# Mutations in an antibody Fv designed against an Oceanobacillus spore coat protein

Target, a spore coat protein from Oceanobacillus: MEHLPAVDVGLMSDHLMAHEGMLQKLRTYQEIATSHDLKRILALQYNVMSDHVRVMLKLIDPNYTSYVELAPINMTLLEQNSIGHFGISQADHWIAREAHTSAKDMANTNFTSALMMQNQNVRNVHVEMALQQLKMMELYEQFIHRIGGPFIPRVSNEEQLRTYNYFQALFSN

Starting Fv, with heavy (H:) and light (L:) chains each numbered sequentially: VH: DVQLQESGPSLVKPSQTLSLTCSVTGDSVTNEFWSWIRKFPGNRLEYMGYVNLNGQSEYNPSLKSRISITRDTSKNQYYLDLNSVTTEDTATYYCANDSFEYWGQGTLVTVSA VL: DIVLTQSPATLSVTPGNSVSLSCRASQSVEDKLHWYQQKSHESPRLLIKFASQRVSGIPSRFSGSGSGTDFTLSINSVETEDFGMYFCQQSSGDPLTFGGGTKLEIK

Predicted starting complex, target first:
Amino acid sequence: MEHLPAVDVGLMSDHLMAHEGMLQKLRTYQEIATSHDLKRILALQYNVMSDHVRVMLKLIDPNYTSYVELAPINMTLLEQNSIGHFGISQADHWIAREAHTSAKDMANTNFTSALMMQNQNVRNVHVEMALQQLKMMELYEQFIHRIGGPFIPRVSNEEQLRTYNYFQALFSN
Amino acid sequence: DVQLQESGPSLVKPSQTLSLTCSVTGDSVTNEFWSWIRKFPGNRLEYMGYVNLNGQSEYNPSLKSRISITRDTSKNQYYLDLNSVTTEDTATYYCANDSFEYWGQGTLVTVSA
Amino acid sequence: DIVLTQSPATLSVTPGNSVSLSCRASQSVEDKLHWYQQKSHESPRLLIKFASQRVSGIPSRFSGSGSGTDFTLSINSVETEDFGMYFCQQSSGDPLTFGGGTKLEIK
């Protein structure tokens, strides 16, 4: 079997170190959080990232010759719930915001690394890892919105239509 | 179809450790949070704690100094250990999933000399 | 801890009549209040989740209402198999807590 490109191993080494730190942080967050719903999202991300570590170790192992696949996230753990902001601790608020930002950043980093990787199996796995972190970001975003999350200003219909009309005209003819 | 069943001794002496097993079928212990609840004489229910899908546990603060909830993924079981029991720990012990939709049938544990 | 107070402690009813059981929380639990039935020598059975959502397979004579701190379980036209204990439980804060129960018995 041909050995991995140096860039692939180097990027995965960086990702493995980041995963070690993030897994410790997620364990701590689960201890501090008081919302059971938030604890479930944190535990799910811990599980997802633990799988990422196992998968990266298989990719690096020169004796592992099978194609490596990333298992899908098991979403059935998280039921749709009606959520208000009463009984949510201050720690729940800052944990959810930090975890949201971290998942977003990891999705970006994994996708950027996939673009630089040369081995097709390594690249494919990192695209999937990026998509899983995007899903984790969306779960934290849904939690934040349910507990009275950030103000999200919207454009007016007129502003949106003006943008549409400009680009529709530009790409006609 | 998820099913849970408690097993373990029905009599434990004071100061000993109460140890119970919950056997899970129809689902994996790695797919959910799994809980222990007990019901005292007089119908008071107490949530004791859980083990999550990653094997990490959280406990009711009232029990934290003497409780341990663990699991064995190869046997698809999870466990309750309650140390230094007294007659006040006499109760029916239940295992349940985190949504409390699935419960074991319960096992009465009597703490008596 | 969030304390759940159920009233009355005992409720006697003739089959065919309707009843309401009360659960009051010491602080808001929003809609994260759940109702269970427990008959003699059986495990608890989830009836209503999130204040008002009937669990699949539960008869339509059971319904829940309320939010915040005051919650009600209603049983229309009580049947003989409905006698037993009823508990409320909150999932808003840790630890999860249960009410003291209401015994529903034949009059």
């Amino acid at each position: 079997m041909e050995h991995l490109p140096a860039v692939d191993v180097g990027l995965m080494s960086d990702h493995l170190m980041a995963h070690e730190g993030m897994l410790q942080k997620l364990r701590t967050y689960q201890e501090i959080a008081t919302s059971h719903d938030l604890k479930r999202i944190l535990a799910l991300q811990y599980n997802v990232m633990s799988d990422h570590v196992r998968v990266m170790l298989k990719l690096i192992d020169p004796n592992y010759t099978s194609y490596v696949e990333l298992a899908p996230i098991n979403m059935t753990l998280l039921e749709q719930n009606s959520i208000g902001h009463f009984g949510i601790s201050q720690a729940d608020h800052w944990i959810a915001r930090e975890a949201h930002t971290s998942a977003k950043d990891m999705a970006n980093t994994n996708f950027t690394s996939a673009l630089m990787m040369q081995n097709q199996n390594v690249r494919n796995v990192h695209v999937e890892m990026a998509l899983q972190q995007l899903k984790m970001m969306e779960l934290y975003e849904q939690f934040i919105h349910r507990i009275g999350g950030p103000f999200i200003p919207r454009v007016s219909n007129e502003e949106q239509l003006r943008t549409y009309n400009y680009f529709q005209a530009l790409f006609s003819n | 179809d998820v099913q849970l069943q408690e097993s373990g001794p029905s009599l434990v002496k004071p100061s000993q450790t109460l140890s119970l097993t919950c056997s899970v079928t129809g689902d994996s212990v790695t797919n959910e949070f799994w809980s222990w609840i007990r019901k005292f004489p007089g119908n008071r229910l107490e949530y004791m704690g859980y083990v999550n899908l990653n094997g990490q546990s959280e406990y009711n603060p009232s029990l934290k100094s003497r409780i341990s909830i663990t699991r064995d993924t190869s046997k698809n079981q999870y466990y309750l250990d309650l140390n230094s029991v007294t007659t006040e720990d006499t109760a029916t012990y239940y295992c349940a999933n985190d949504s409390f939709e699935y419960w074991g049938q319960g096992t009465l544990v009597t703490v008596s000399a | 801890d969030i304390v759940l107070t159920q009233s009355p402690a005992t409720l006697s009813v003739t089959p065919g009549n309707s009843v309401s059981l009360s659960c009051r929380a010491s602080q808001s639990v929003e809609d994260k209040l759940h109702w269970y039935q427990q008959k003699s020598h059986e495990s608890p059975r989830l009836l209503i989740k999130f204040a008002s959502q009937r669990v699949s397979g539960i008869p339509s004579r059971f319904s829940g209402s309320g939010s915040g701190t005051d919650f009600t379980l209603s049983i229309n036209s009580v049947e003989t198999e409905d006698f037993g204990m009823y508990f409320c439980q909150q999932s808003s804060g840790d630890p999860l807590t249960f009410g003291g129960g209401t015994k529903l018995e034949i009059k």

All structures and effects described here were predicted computationally, and none was measured in the laboratory.

## Candidate 1. H:aspartate 98 to tyrosine

Tyrosine replaced H:Asp98 in CDR-H3, which had lain against target His36 and Arg40, hydrogen bonding to the first and forming a salt bridge with the second. The mutation was predicted to be very harmful, and the starting design remained the incumbent. No reliable binding mode emerged, probably because a bulky, neutral ring could not replace the carboxylate paired with the arginine.

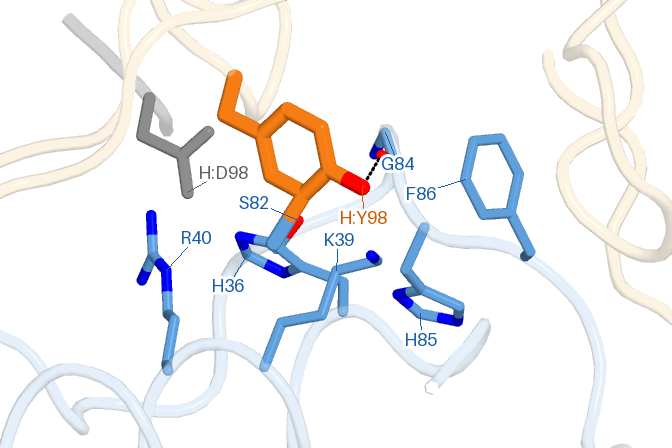
H:aspartate 98 to tyrosine near target His36, Lys39 and Arg40, with the old side chain in gray, the new one in orange and target residues in blue. Each close-up shows one of several predicted models, with close polar atoms joined by dashes; the text follows the consensus of the predictions, so the two can differ.

## Candidate 2. H:glutamine 56 to asparagine

This mutation shortened H:Gln56 in CDR-H2, which had rested against target Arg27 and hydrogen bonded to target Gln30. The candidate was predicted to bind far more weakly and was discarded. Its placement on the target was uncertain. With one methylene fewer, asparagine may have offered too little reach and nonpolar surface.

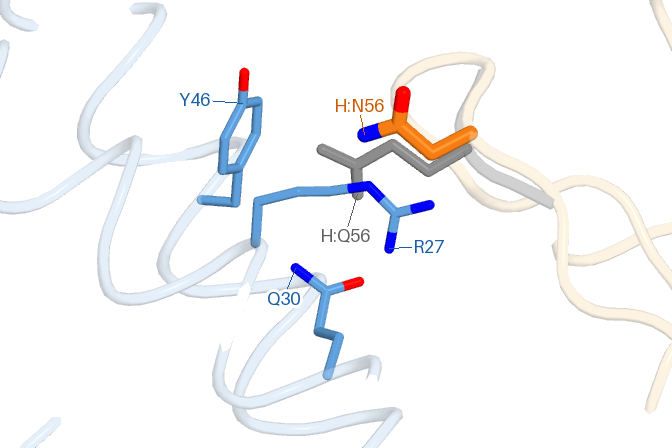
H:glutamine 56 to asparagine, overlaid on the earlier pose, with target Arg27, Gln30 and Tyr46.

## Candidate 3. H:asparagine 54 to glycine and L:serine 28 to arginine

H:Asn54 in CDR-H2 had contacted target Tyr46 and hydrogen bonded to Asn47 and the backbone of Ala43, whereas L:Ser28 in CDR-L1 had no consistent partner. Substituting glycine and arginine, respectively, was predicted to be very harmful, so the incumbent stood. The complex could not be modelled confidently. Loss of the amide's hydrogen bonds was a plausible cause, although the arginine may have contributed.

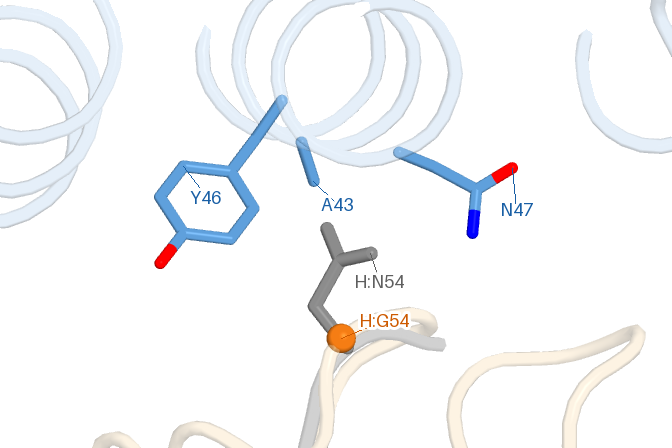
H:asparagine 54 to glycine, overlaid on the earlier pose, with target Ala43, Tyr46 and Asn47.

## Candidate 4. H:serine 99 to glycine and L:serine 28 to alanine

Neither H:Ser99 in CDR-H3 nor L:Ser28 had made lasting contact with the target. With glycine and alanine in their places, the Fv was predicted to bind more weakly, and both were dropped. No dependable pose was found. The contacts did not explain this, though glycine might have loosened the loop bearing H:Asp98.

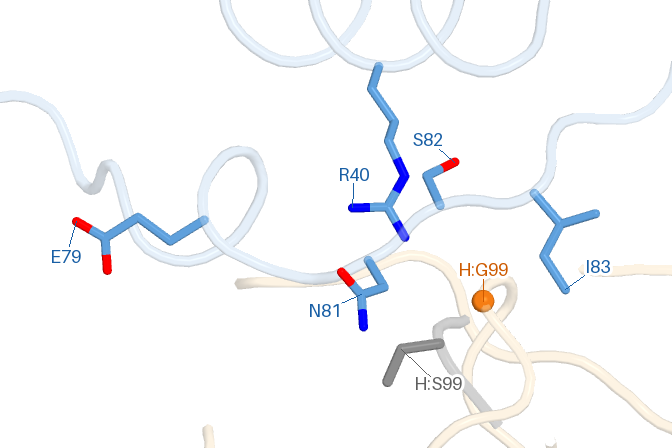
H:serine 99 to glycine, with target Arg40, Glu79, Asn81, Ser82 and Ile83.

## Candidate 5. H:asparagine 31 to tyrosine

Tyrosine was substituted for H:Asn31 in CDR-H1, a hydrogen-bond partner of Asn74 in a target loop. Much weaker binding was predicted, and the asparagine stayed. The candidate had no well-defined position on the target, perhaps because the large ring fitted poorly in a space suited to a small amide.

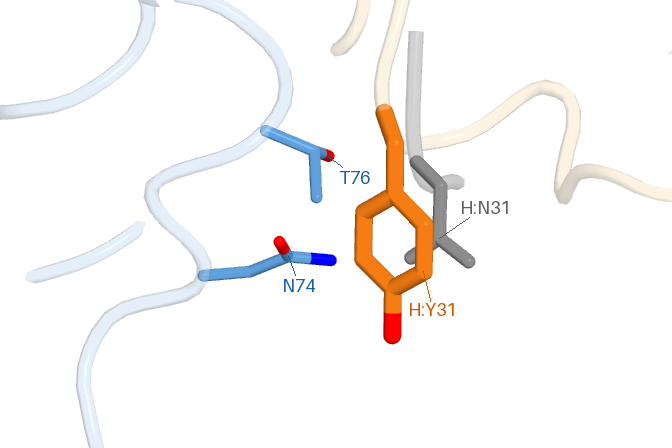
H:asparagine 31 to tyrosine, with target Asn74 and Thr76.

## Candidate 6. L:aspartate 94 to asparagine

This mutation neutralized L:Asp94 in CDR-L3, which had shown no persistent target contact. It was predicted to be very harmful and was not retained. A confident pose was lacking, and no lost contact accounted for that. Since the two residues are similar in shape, the negative charge may have mattered.

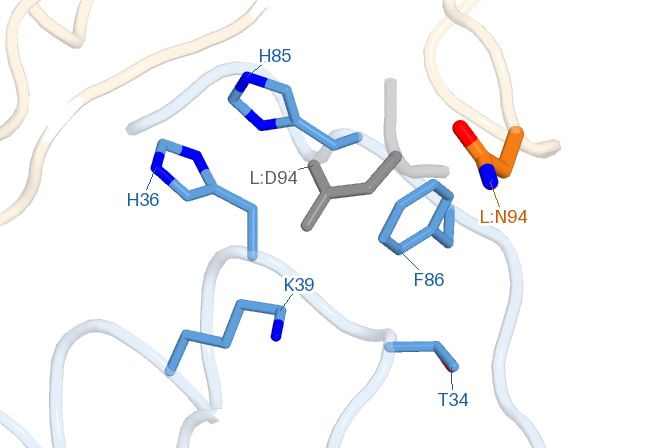
L:aspartate 94 to asparagine, with target Thr34, His36 and Lys39.

## Candidate 7. H:glutamine 56 to isoleucine

Isoleucine replaced H:Gln56, the residue touching target Arg27 and hydrogen bonding to Gln30. The candidate was predicted to bind more tightly and became the incumbent.

H:Ile56 lay against both target residues. H:Asn54 gained a hydrogen bond to target Gln30 and contact with Ala43, while the H:Thr30 backbone bonded to target Asn47. Considered alongside asparagine, this suggested that position 56 benefited from nonpolar surface against the aliphatic parts of Arg27 and Gln30, with neighbors supplying the hydrogen bonds.

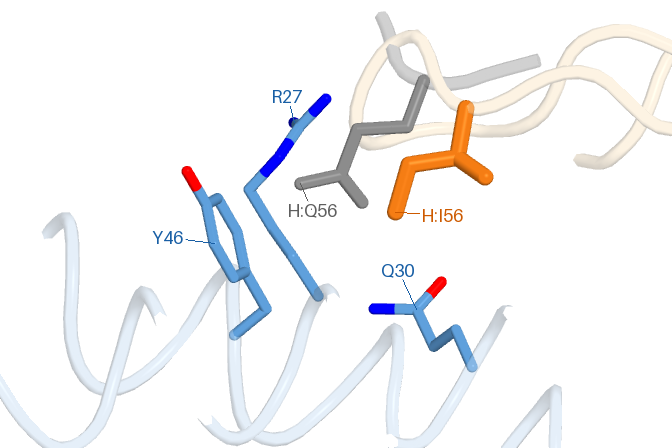
H:glutamine 56 to isoleucine, with target Arg27, Gln30 and Tyr46.

## Candidate 8. H:leucine 53 to phenylalanine and L:leucine 96 to phenylalanine

H:Leu53 in CDR-H2 had nestled against target Ala43, Asn47 and Leu77, and L:Leu96 in CDR-L3 against Gly84. Enlarging both to phenylalanine was predicted to be very harmful, and the leucines were kept.

H:Phe53 exchanged target Asn47 for Leu44, L:Phe96 met Phe86, and L:Lys49 reached Ile83. However, H:Phe33 left target Leu77, H:Ile56 left Gln30, and the H:Thr30 hydrogen bond disappeared. One or both rings may have displaced the surrounding loops.

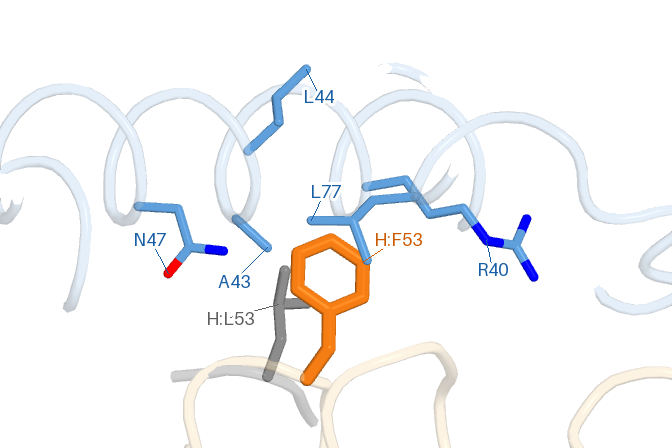
H:leucine 53 to phenylalanine, with target Ala43, Leu44, Asn47 and Leu77.

## Candidate 9. L:aspartate 31 to proline and L:glycine 93 to isoleucine

L:Asp31 in CDR-L1 had lacked a regular partner, and L:Gly93 in CDR-L3 had only grazed target His85. Together, proline and isoleucine were predicted to be helpful, giving a new incumbent.

The Fv settled into a different position, with L:Pro31 against target Ile83, L:Ile93 against Thr34 and Gly87, and L:Ser28 against Phe86. L:Lys32 formed a salt bridge with target Asp37, although it also approached the positive Arg40. H:Thr30 and H:Asn54 lost their hydrogen bonds to target Asn47, and H:Phe33 left Lys39. Added nonpolar contact with the target loops probably outweighed these costs, but neither mutation could be credited alone.

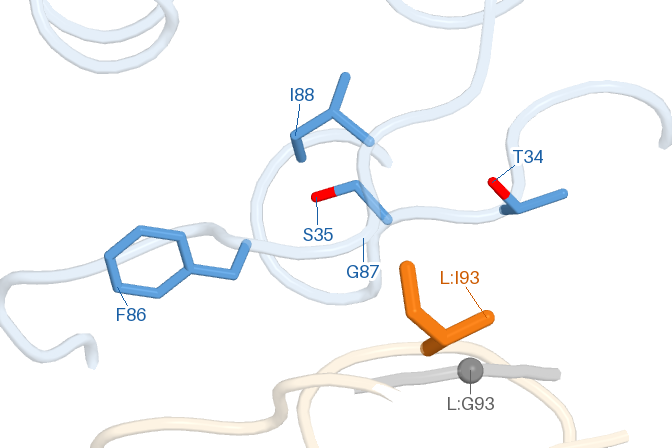
L:glycine 93 to isoleucine, with the old binder overlaid on the new pose, near target Thr34, Phe86, Gly87 and Ile88.

## Candidate 10. H:leucine 53 to asparagine and H:aspartate 98 to tyrosine

H:Leu53 had contacted target Ala43, Asn47 and Leu77, while H:Asp98 had bonded to His36 and Arg40. Carrying asparagine and tyrosine instead, the candidate was predicted to bind far more weakly and was rejected. It yielded no trustworthy pose. The tyrosine had been damaging alone in candidate 1 and may have sufficed here, leaving the asparagine's effect unresolved.

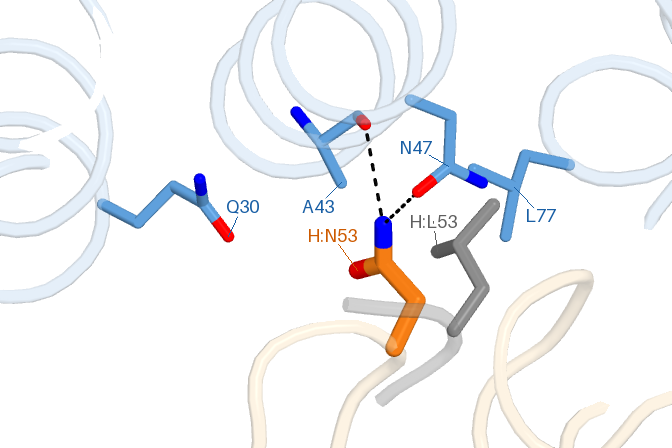
H:leucine 53 to asparagine, with target Gln30, Ala43, Asn47 and Leu77.

## Candidate 11. H:serine 99 to leucine

Leucine replaced H:Ser99, which by then just brushed target Gln80. Tighter binding was predicted, and this candidate took over as the incumbent.

H:Leu99 itself made no sustained target contact. H:Asn54 regained its hydrogen bond and packing with target Asn47 but lost packing against Ala43, H:Asn31 lost its bond to Asn74, and H:Phe33 left His36. These exchanges did not clearly explain the gain, which may have arisen indirectly through the shape of CDR-H3.

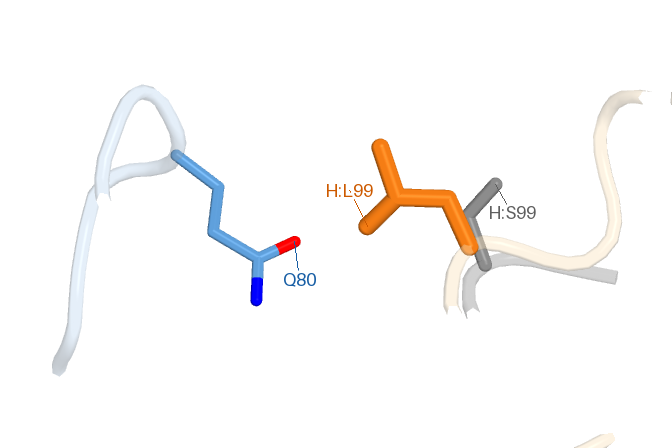
H:serine 99 to leucine, with target Gln80.

## Candidate 12. L:isoleucine 93 to tyrosine

L:Ile93, which had rested against target Thr34, was changed to tyrosine. The mutation was predicted to be harmful, so isoleucine remained. L:Tyr93 touched target Gly87 and hydrogen bonded to its backbone, but no longer contacted Thr34. The new polar interaction apparently did not compensate for the fit of a compact, branched side chain.

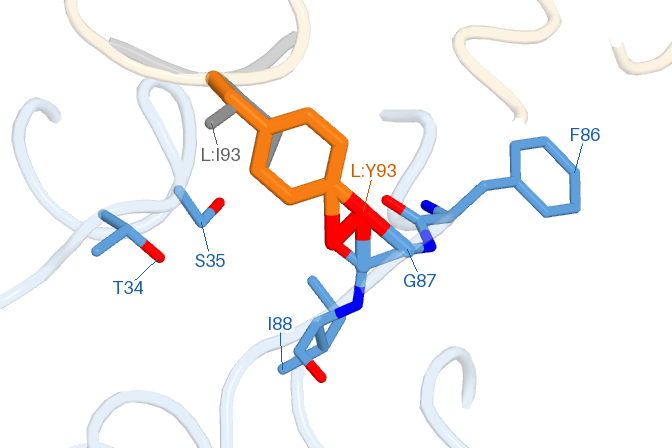
L:isoleucine 93 to tyrosine, with target Thr34, Phe86, Gly87 and Ile88.

## Candidate 13. L:lysine 32 to arginine

Arginine replaced L:Lys32 in CDR-L1, the salt-bridge partner of target Asp37. The exchange was predicted to be harmless but of no clear benefit, and the incumbent was unchanged. L:Arg32 preserved the bridge and added packing with target Asp37 and His85, yet came near target Arg146. Repulsion there may have offset the extra contact.

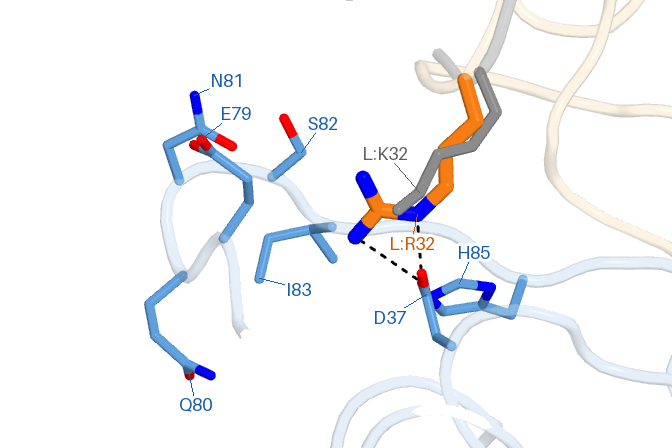
L:lysine 32 to arginine, with target Asp37, Ile83 and His85.

## Candidate 14. H:asparagine 54 to leucine and L:aspartate 94 to glutamate

H:Asn54 had touched target Tyr46 and hydrogen bonded to Asn47 and the Ala43 backbone. L:Asp94 was by then closely engaged, with a main-chain hydrogen bond to target Thr34, a hydrogen bond to His36 and a salt bridge with Lys39.

The leucine and glutamate pair was predicted to be very harmful and was abandoned. No credible binding mode remained. Leucine lacks hydrogen-bonding groups on its side chain and glutamate places its charge farther out, so either could have been responsible.

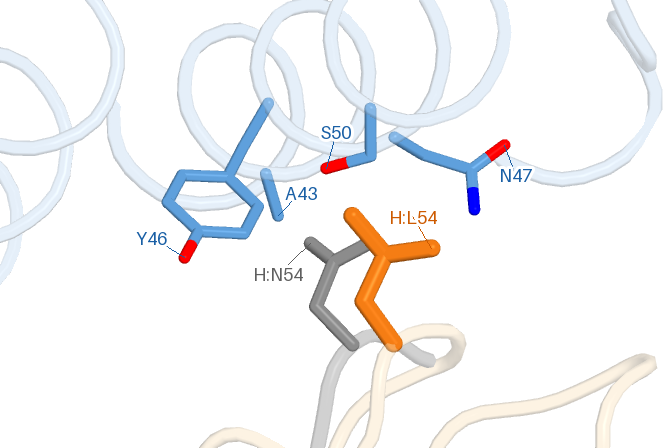
H:asparagine 54 to leucine, overlaid on the earlier pose, with target Ala43, Tyr46 and Asn47.

## Candidate 15. H:isoleucine 56 to asparagine and L:serine 92 to threonine

H:Ile56 had lain against target Arg27 and Tyr46, and L:Ser92 in CDR-L3 had shared a main-chain hydrogen bond with target His36. With asparagine and threonine introduced, the Fv was predicted to bind more weakly, and the incumbent held.

H:Asn56 retained only target Arg27, while L:Thr92 kept its bond and reached Phe86. H:Tyr50, L:Lys32 and L:Ile93 added contacts with target His36, Asp37 and Ile88, respectively. Given candidate 2, the asparagine was the likelier cause, although the threonine was never tested alone.

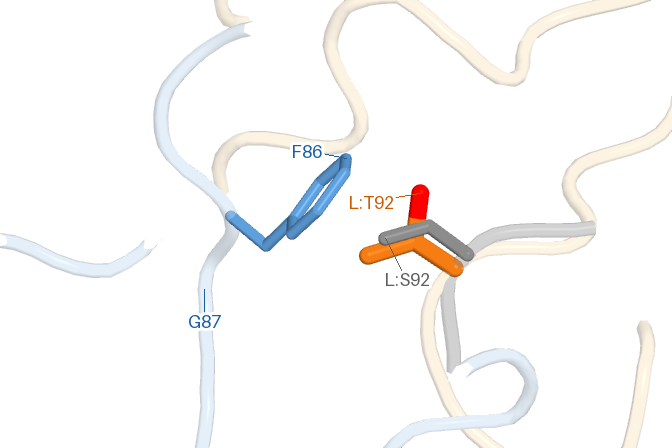
L:serine 92 to threonine, with target Phe86 and Gly87.

## Final design and the target's preferences

Candidate 11 was best overall, combining H:glutamine 56 to isoleucine, H:serine 99 to leucine, L:aspartate 31 to proline and L:glycine 93 to isoleucine. It had a confidently modelled interface and was predicted to bind far more tightly than the starting design.

Final sequence: VH: DVQLQESGPSLVKPSQTLSLTCSVTGDSVTNEFWSWIRKFPGNRLEYMGYVNLNGISEYNPSLKSRISITRDTSKNQYYLDLNSVTTEDTATYYCANDLFEYWGQGTLVTVSA VL: DIVLTQSPATLSVTPGNSVSLSCRASQSVEPKLHWYQQKSHESPRLLIKFASQRVSGIPSRFSGSGSGTDFTLSINSVETEDFGMYFCQQSSIDPLTFGGGTKLEIK

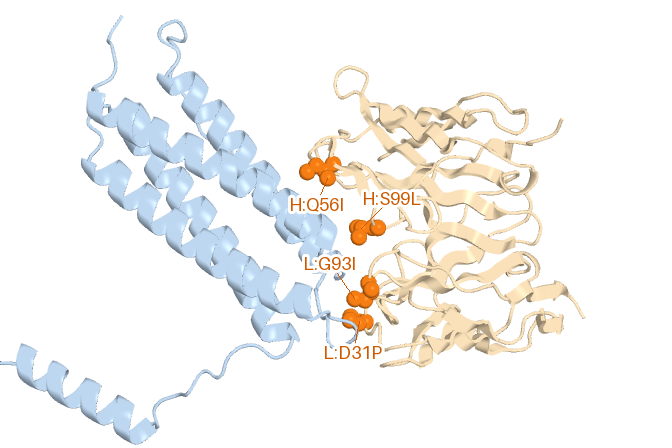
The final complex, with the target in pale blue, the binder in pale orange and the side chains differing from the start as orange spheres.

The predictions favored complementary charges along the target helix bearing His36, Asp37, Lys39 and Arg40. H:Asp98 engaged His36 and Arg40, L:Asp94 engaged His36 and Lys39, and H:Glu32 and H:Glu58 paired with Arg40 and Lys39, respectively. Either lysine or arginine at L:32 suited Asp37.

Around these charges, the predictions favored H:Asn54 hydrogen bonding to target Ala43 and Asn47, and nonpolar side chains nearby: H:Phe33 and H:Leu53 against Ala43 and Leu77, H:Ile56 against Arg27 and Tyr46, L:Ile93 against Thr34, and L:Pro31 against Ile83. Leucine was preferred at H:99 without direct contact.

They disfavored removing the charge at H:98 or L:94, asparagine at H:56, and tyrosine at H:31 or L:93. Replacing H:Asn54 or H:Leu53 also fared poorly, though only paired mutations were examined. Overall, they favored retaining the short polar anchors and adding moderately sized aliphatic side chains around them, rather than new aromatic rings.